Interviewer: The target is a DUF6894 domain-containing protein from Rhizobium sp. Root1203: MSKLVNSAFIGSARVQTMARYFFHITSENCFNEDTDGFDLVAVDGTYSEVFAAARTMVAKLILFEEPIDGLSFEVTDQWGKLVATIPFHSVAQSAG

The starting design is an 88-residue minibinder: MSDAFERREREAEEVLERLKEVVRRARERGELPPPEELEQLKREAAEAAGRGYKAARNRSERLVMAVIHRAIQWGFRELERLIRRLRQ

Predicted structure:
């Protein structure tokens, strides 16, 4: 184990800070830029809040009664680095 | 008070629902809102988002508002795209 965290064993149950992610929406010939971004809790090694936000947003967009095939989020961080590509259909819940 | 935030959330949701209906009519029937109605809807959307963000007390509530706000932004961009297409 090369991880040396001796004294802060109990330290931060709440280990993280806010990070800003931008949920751009893309399709075959459209790009809808997110200029405001979402302040989400960044947790080491997980993007759980990113996927939760995407899932909720798709649920709201499905109520527009529009086809979601071909739509995706391109999620970037504040530096423009792509951190996830999330097809809408991959997070649309199909309970059966 | 979660009741205060819930009210602001519902206000923002109502704006989103109105925007959805406007987009649906444009998409299905080519029916565009008058310019003054569109400007009023944009103003109401900005005010509802602002009030919701101010009422949010924690990250979870801020996330709820951010999601609604992003859906509203998308709806306006979709409407703008439809307007451009119908103008051609």
């Amino acid at each position: 184990m090369s991880k040396l965290v001796n004294s802060a064993f109990i330290g931060s149950a709440r280990v993280q800070t806010m990070a800003r992610y931008f949920f751009h929406i893309t399709s075959e010939n459209c790009f809808n830029e997110d200029t405001d971004g979402f302040d989400l809790v960044a947790v080491d090694g997980t993007y759980s809040e990113v996927f939760a936000a995407a899932r909720t947003m798709v649920a709201k967009l499905i109520l527009f009664e529009e086809p979601i095939d071909g739509l995706s989020f391109e999620v970037t961080d504040q530096w423009g680095k792509l951190v996830a590509t999330i097809p809408f259909h991959s997070v649309a819940q199909s309970a059966g | 008070m979660s009741d205060a935030f819930e009210r602001r959330e519902r206000e923002a949701e109502e704006v989103l629902e109105r925007l959805k209906e406007v987009v649906r009519r444009a998409r299905e029937r080519g029916e565009l809102p008058p310019p003054e109605e569109l400007e009023q809807l944009k103003r109401e959307a900005a005010e509802a988002a602002g009030r919701g963000y101010k009422a949010a007390r924690n990250r979870s509530e801020r996330l709820v508002m951010a999601v609604i706000h992003r859906a509203i932004q998308w709806g306006f961009r979709e409407l703008e795209r439809l307007i451009r297409r119908l103008r051609q």

Where do they meet?

Designer: Binder helices 1 and 3 lie against a target helix bearing Met57, Lys60 and Phe64. Helix 3 also reaches target strands at Ile25 and Phe38 and an acidic loop around Asp34. These structures, and every gain, loss or tie, are computed estimates rather than measurements.

Interviewer: In helix 1, binder Glu13 forms a salt bridge with target Lys60. Characterise the outcome of Glu13Arg.

Designer: Greatly impaired predicted binding, with no reliable bound arrangement. Reversing the charge probably turns attraction into repulsion.

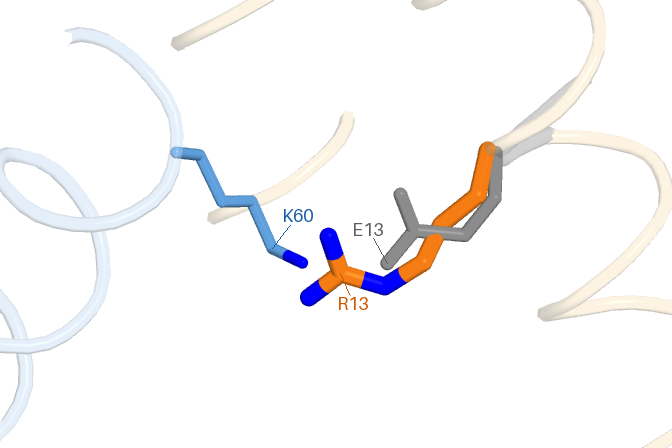
Glu13Arg overlaid on the parent's pose, with the old side chain gray, the new one orange and target Lys60 blue. In every panel, a dashed line is a polar contact in that particular model; some don't hold up in repeat predictions, and the text doesn't count them.

Interviewer: Helix 3's Arg70 hydrogen-bonds to target Asn32 and the Phe23 and Asn32 backbones, pairs with Asp34, and lies against Ile25, Phe38 and Met57. Does Arg70Lys improve or spoil binding?

Designer: It is predicted to spoil it badly, leaving the docking uncertain. Lysine keeps the charge but presumably cannot reproduce arginine's spread of hydrogen bonds.

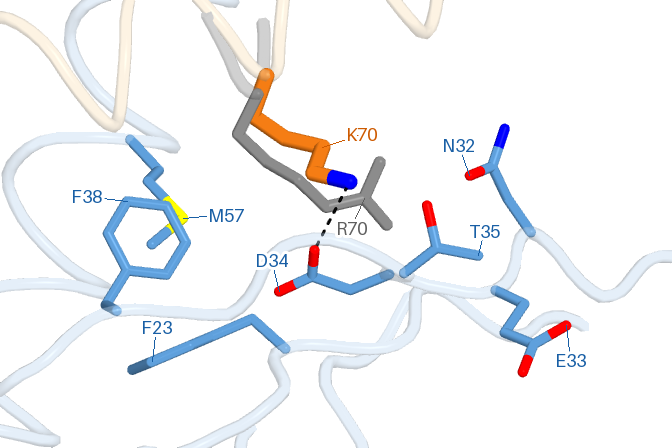
Arg70Lys near target Phe23, Asn32 and Asp34.

Interviewer: Leu19, in helix 1, grazes target Phe64. Would Leu19Tyr be a step backward?

Designer: Yes, a large one in the predictions. No dependable complex emerges; perhaps the larger ring disturbs the binder's own packing.

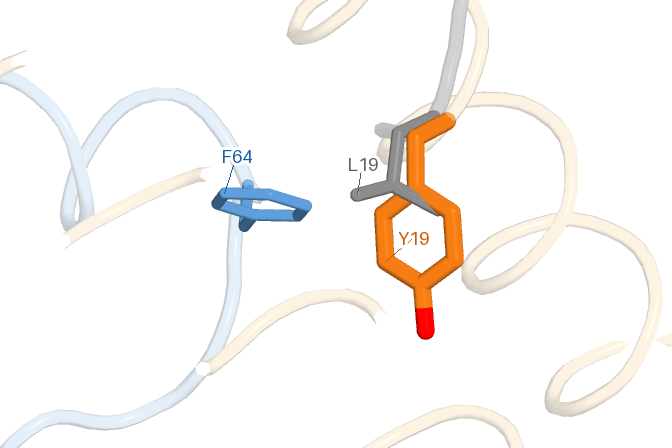
Leu19Tyr overlaid on the parent's pose beside target Phe64.

Interviewer: Helix 3's Arg59 rests against target Met18. Would Arg59Lys bind less well than the parent sequence?

Designer: Yes, it is expected to, and its placement becomes unclear. Positive charge alone seems insufficient here.

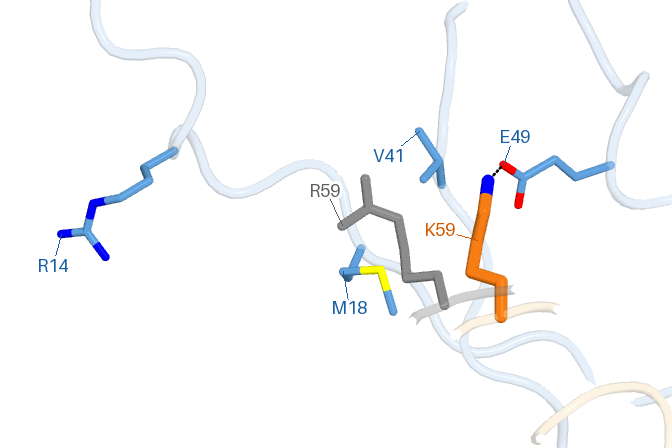
Arg59Lys near target Met18, Val41 and Glu49.

Interviewer: Tyr53, in helix 2, has no consistent target contact. What does Tyr53Arg do to affinity?

Designer: It raises predicted affinity, and this variant becomes the parent sequence. Arg53 has no regular partner either. Binder Arg77 gains a hydrogen bond to the target's Phe31 backbone, but the contacts offer no direct explanation.

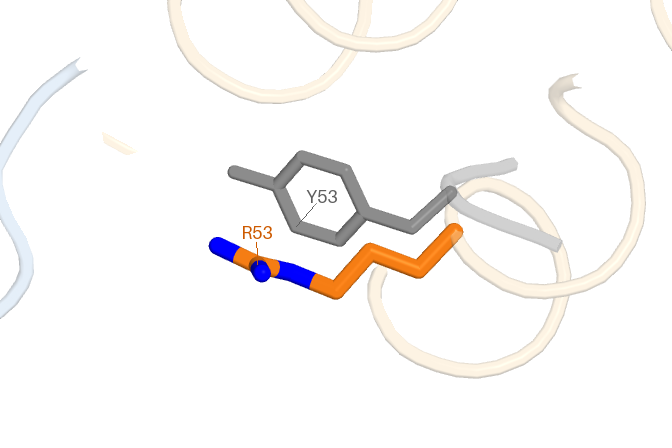
Tyr53Arg, with no target residue close enough to draw.

Interviewer: Helix 3's Val67 nestles against target Thr56, Met57 and Lys60. How would you characterise Val67Ile?

Designer: Essentially unchanged computed binding, so valine stays. Isoleucine touches the same residues, suggesting that its extra carbon fits but adds little.

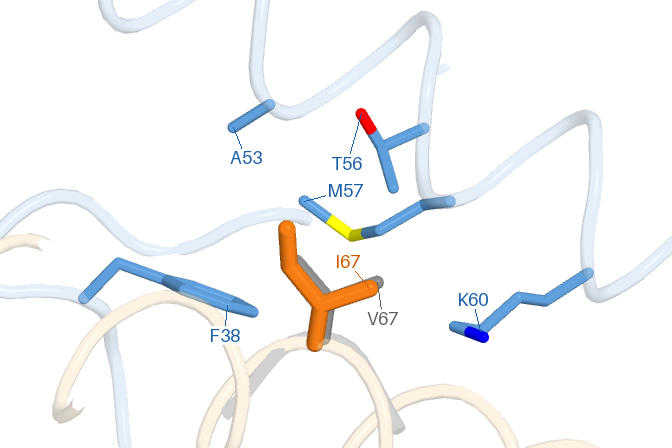
Val67Ile beside target Thr56, Met57 and Lys60.

Interviewer: Against that same patch, does Val67Arg help or hurt?

Designer: It hurts predicted binding severely, and no trustworthy placement remains. A long, charged side chain probably cannot fit this close, largely nonpolar contact beside target Lys60.

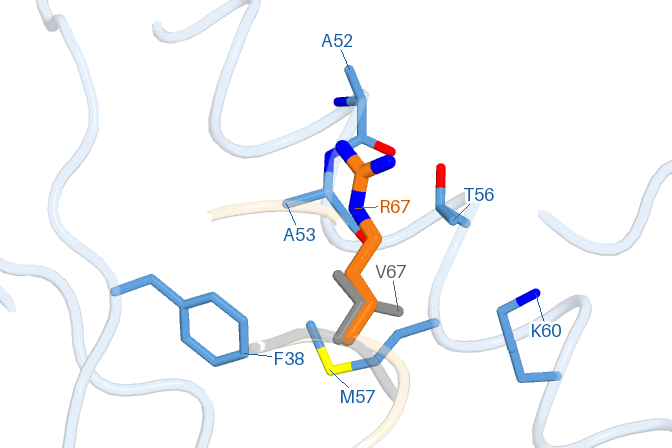
Val67Arg overlaid on the parent's pose near target Thr56, Met57 and Lys60.

Interviewer: Helix 1's Arg27 leans on target Glu66. Would Arg27Leu set the binder back?

Designer: No, the prediction is more like standing still, and arginine stays. Leucine only brushes target Glu65, so the original contact apparently contributes little in this parent sequence.

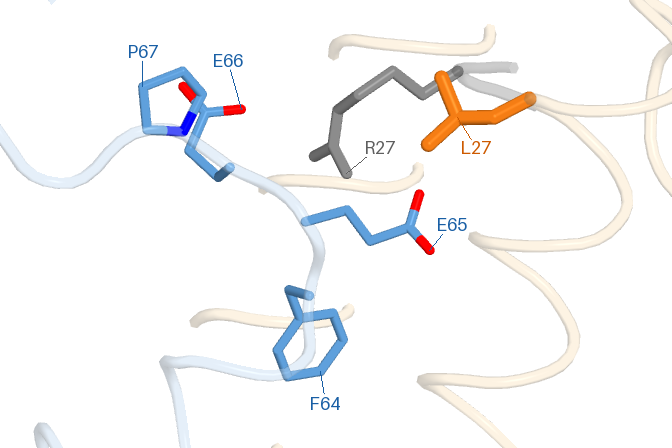
Arg27Leu near target Glu65 and Glu66.

Interviewer: Helix 3's Ala71 lightly touches target Lys60, Leu61 and Phe64. Would Ala71Arg bind less well?

Designer: Yes, far less well as modelled, with no settled binding mode. There is probably too little room for arginine, and target Lys60 may repel it.

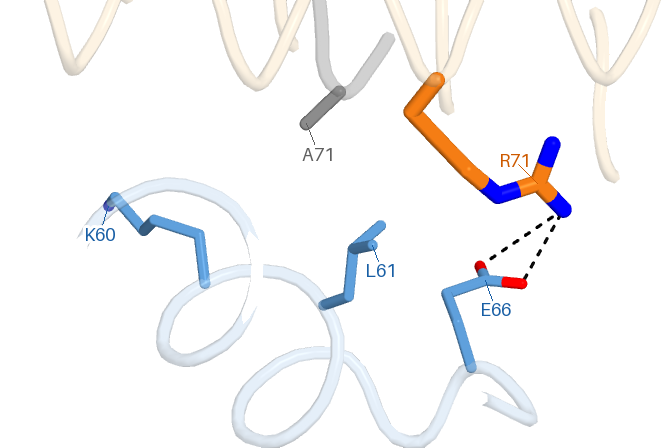
Ala71Arg beside target Lys60, Leu61 and Glu66.

Interviewer: Binder Arg59 now pairs with target Glu49 as well as touching Met18. What does Arg59Phe do to affinity?

Designer: It sharply reduces computed affinity, and the complex is poorly defined. The ring cannot form a salt bridge, and its bulk may fit badly.

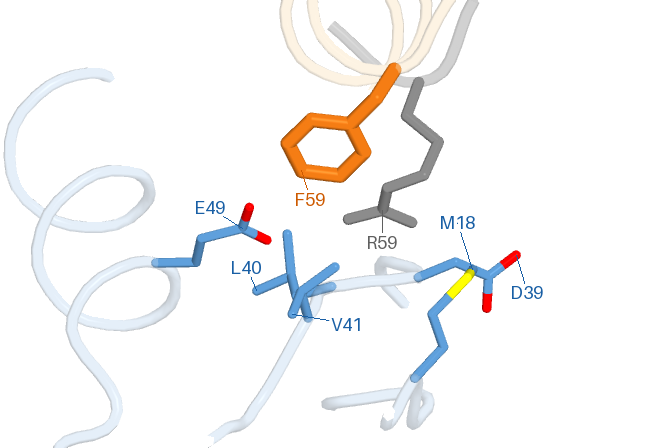
Arg59Phe overlaid on the parent's pose near target Met18 and Glu49.

Interviewer: Characterise Glu13Gln, at the binder's salt bridge to target Lys60.

Designer: Impaired predicted binding. Glutamine still hydrogen-bonds to that lysine, while binder Arg77 loses its bond to target Phe31. With the neutral residue costly and the positive one costlier, negative charge seems to matter here.

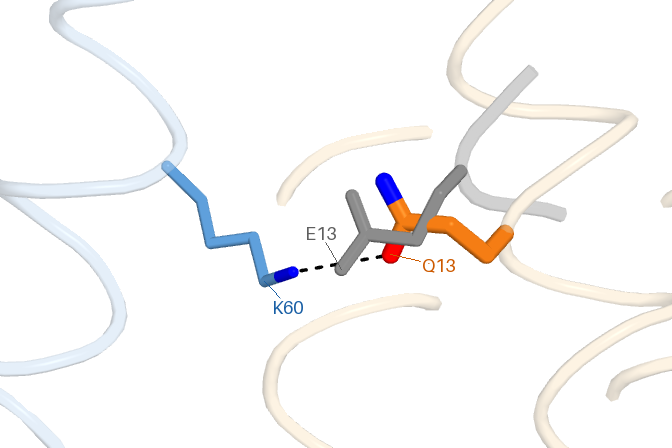
Glu13Gln beside target Lys60.

Interviewer: Does Arg59Asp, replacing the arginine that meets target Met18 and Glu49, improve or spoil binding?

Designer: It is expected to spoil it. Aspartate skims Met18 and loses the salt bridge. Binder Leu63 leaves target Leu40, though binder Ala71 settles against target Lys60. Arginine's shape and charge together seem preferred, but the contacts don't explain why aspartate costs less than phenylalanine.

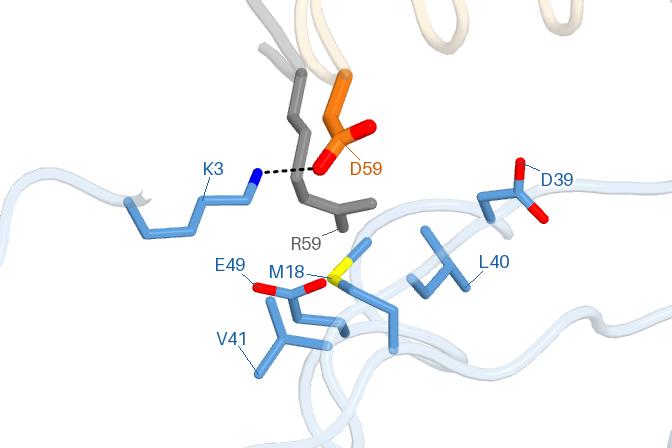
Arg59Asp near target Met18, Leu40 and Glu49.

Interviewer: Helix 1's Lys20 lies against target Leu63 and Phe64. Would Lys20Phe be a step backward?

Designer: No, a predicted step forward, and it joins the parent sequence. The ring meets target Leu61, Phe64 and Glu66, probably suiting this mostly hydrophobic patch better. Target Phe64 gains contact with binder Glu17 and a backbone hydrogen bond from binder Arg24, while parting from binder Leu19 and Val23. Binder Arg77's bond to target Phe31 also goes.

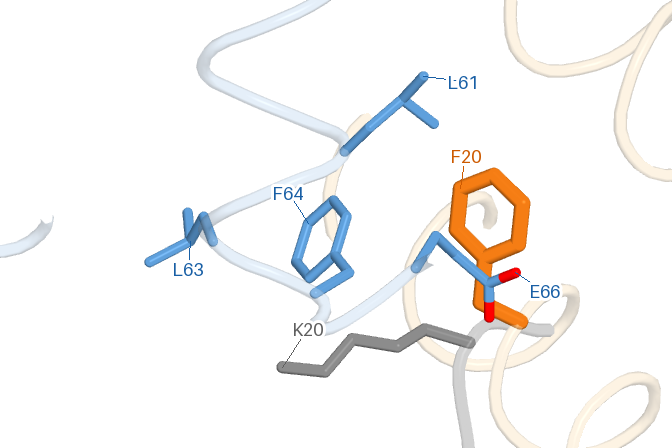
Lys20Phe beside target Leu61, Leu63, Phe64 and Glu66.

Interviewer: Helix 3's Arg81 has no lasting target contact. Would Arg81Glu bind less well than the parent sequence?

Designer: Yes, much less well by prediction. Glutamate finds no partner either, but binder Arg27 loses target Pro67, and binder Arg77 loses its bond to the target's Glu33 backbone. Added negative charge may be unwelcome near the target's acidic loops.

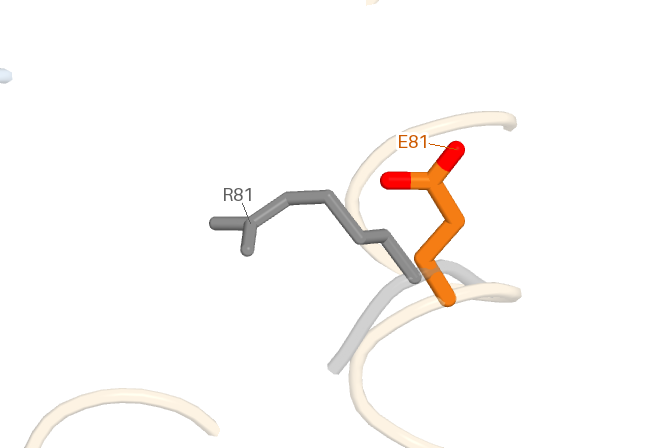
Arg81Glu, with no target residue near enough to show.

Interviewer: Nearby, binder Glu78 also lacks a regular target partner. What does Glu78Lys do to affinity?

Designer: It raises modelled affinity and is carried forward. Lys78 forms a salt bridge with target Glu66, and binder Glu9 gains one with target Lys60, though binder Arg77 stops resting on target Asn32. Glu78 sits near that Glu66 in the starting design, so better charge matching is the likely reason.

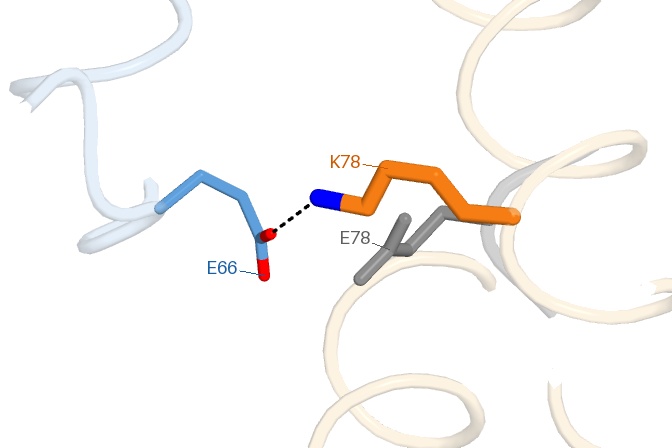
Glu78Lys beside target Glu66.

Interviewer: Binder Arg70 still bonds to target Phe23, Asn32 and Asp34. Characterise Arg70Phe.

Designer: Weaker predicted binding. The ring lies against target Ile25, Met57, Leu61 and Phe73, and binder Trp74 gains contacts, but binder Glu9 and Arg24 lose salt bridges. Hydrophobic packing apparently cannot fully replace arginine's polar network.

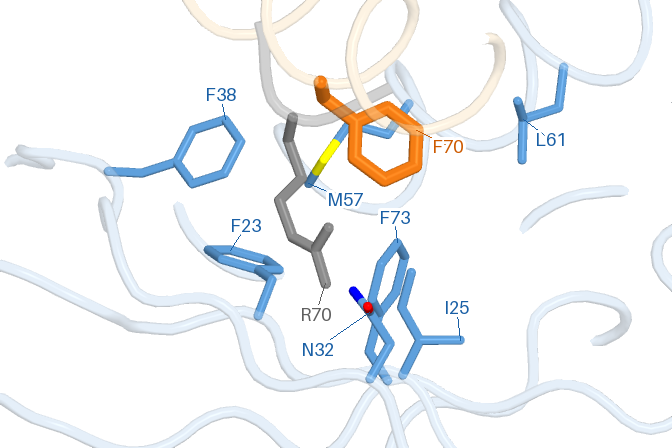
Arg70Phe among target Ile25, Met57, Leu61 and Phe73.

Interviewer: Helix 3's Ala66 sits against target Phe38. Does Ala66Leu improve or spoil binding?

Designer: It seems to do neither in the predictions, so alanine stays. Leucine meets the same ring without finding another partner, which may explain the tie.

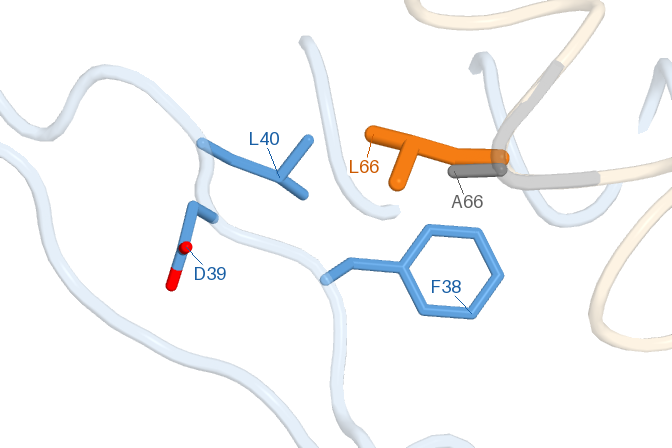
Ala66Leu beside target Phe38.

Interviewer: Would Arg70Tyr, at the network with target Phe23, Asn32 and Asp34, be a step backward?

Designer: Yes, computed binding worsens greatly. Tyrosine keeps the Phe23 backbone bond and much of the packing, but loses the Asn32 bonds and Asp34 salt bridge, a likely cost. Why it fares worse than phenylalanine is unclear.

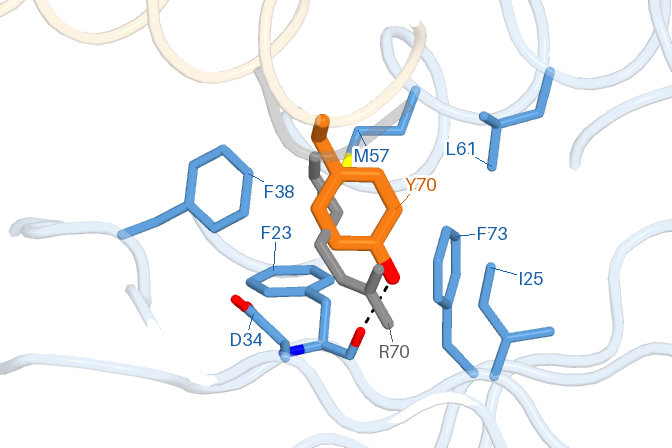
Arg70Tyr among target Phe23, Ile25, Asp34 and Phe38.

Interviewer: Would Arg70Thr, in that same network, bind less well than the parent sequence?

Designer: Yes, predicted binding is far weaker. Threonine bonds to the target's Phe23 backbone and touches Phe23 and Ile25, but it is uncharged and probably too short to span the site.

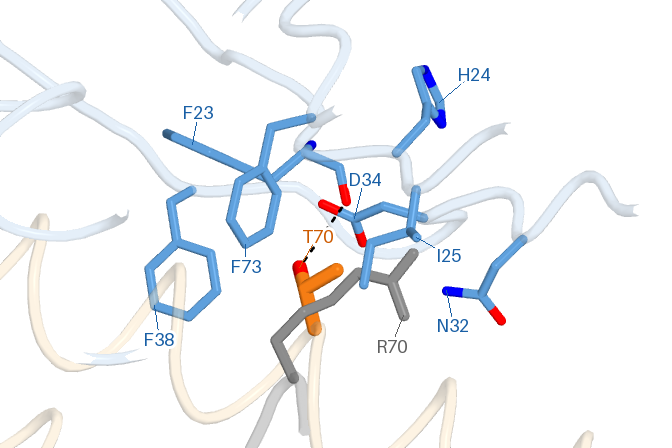
Arg70Thr near target Phe23, Ile25, Asn32 and Asp34.

Interviewer: Which design comes out best?

Designer: Lys20Phe+Tyr53Arg+Glu78Lys has a confidently modelled interface and is predicted to bind far better than the start: MSDAFERREREAEEVLERLFEVVRRARERGELPPPEELEQLKREAAEAAGRGRKAARNRSERLVMAVIHRAIQWGFRKLERLIRRLRQ

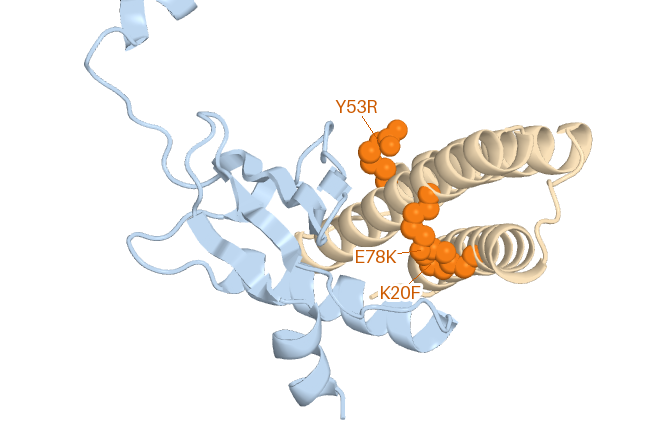
The final complex, with the target pale blue, the binder pale orange and Lys20Phe+Tyr53Arg+Glu78Lys as orange spheres.

Interviewer: What does this target want from a binder?

Designer: The predictions favor hydrophobic packing surrounded by matched charges. On the binder, that means phenylalanine at 20 against target Leu61 and Phe64, valine or isoleucine at 67, and alanine rather than arginine at 71. Binder Trp74 also packs broadly, though no variant tests it.

Among polar positions, they favor arginine at 70 for target Phe23, Asn32 and Asp34, arginine at 59 for target Glu49, glutamate at 13 for target Lys60, and lysine at 78 for target Glu66. Arginine at 53 is favored for unclear reasons, while leucine at 27 or 66 makes little difference.

They disfavor replacing binder Arg59 or Arg70, even with lysine, putting arginine beside target Lys60, enlarging binder Leu19 to tyrosine, and making position 81 acidic.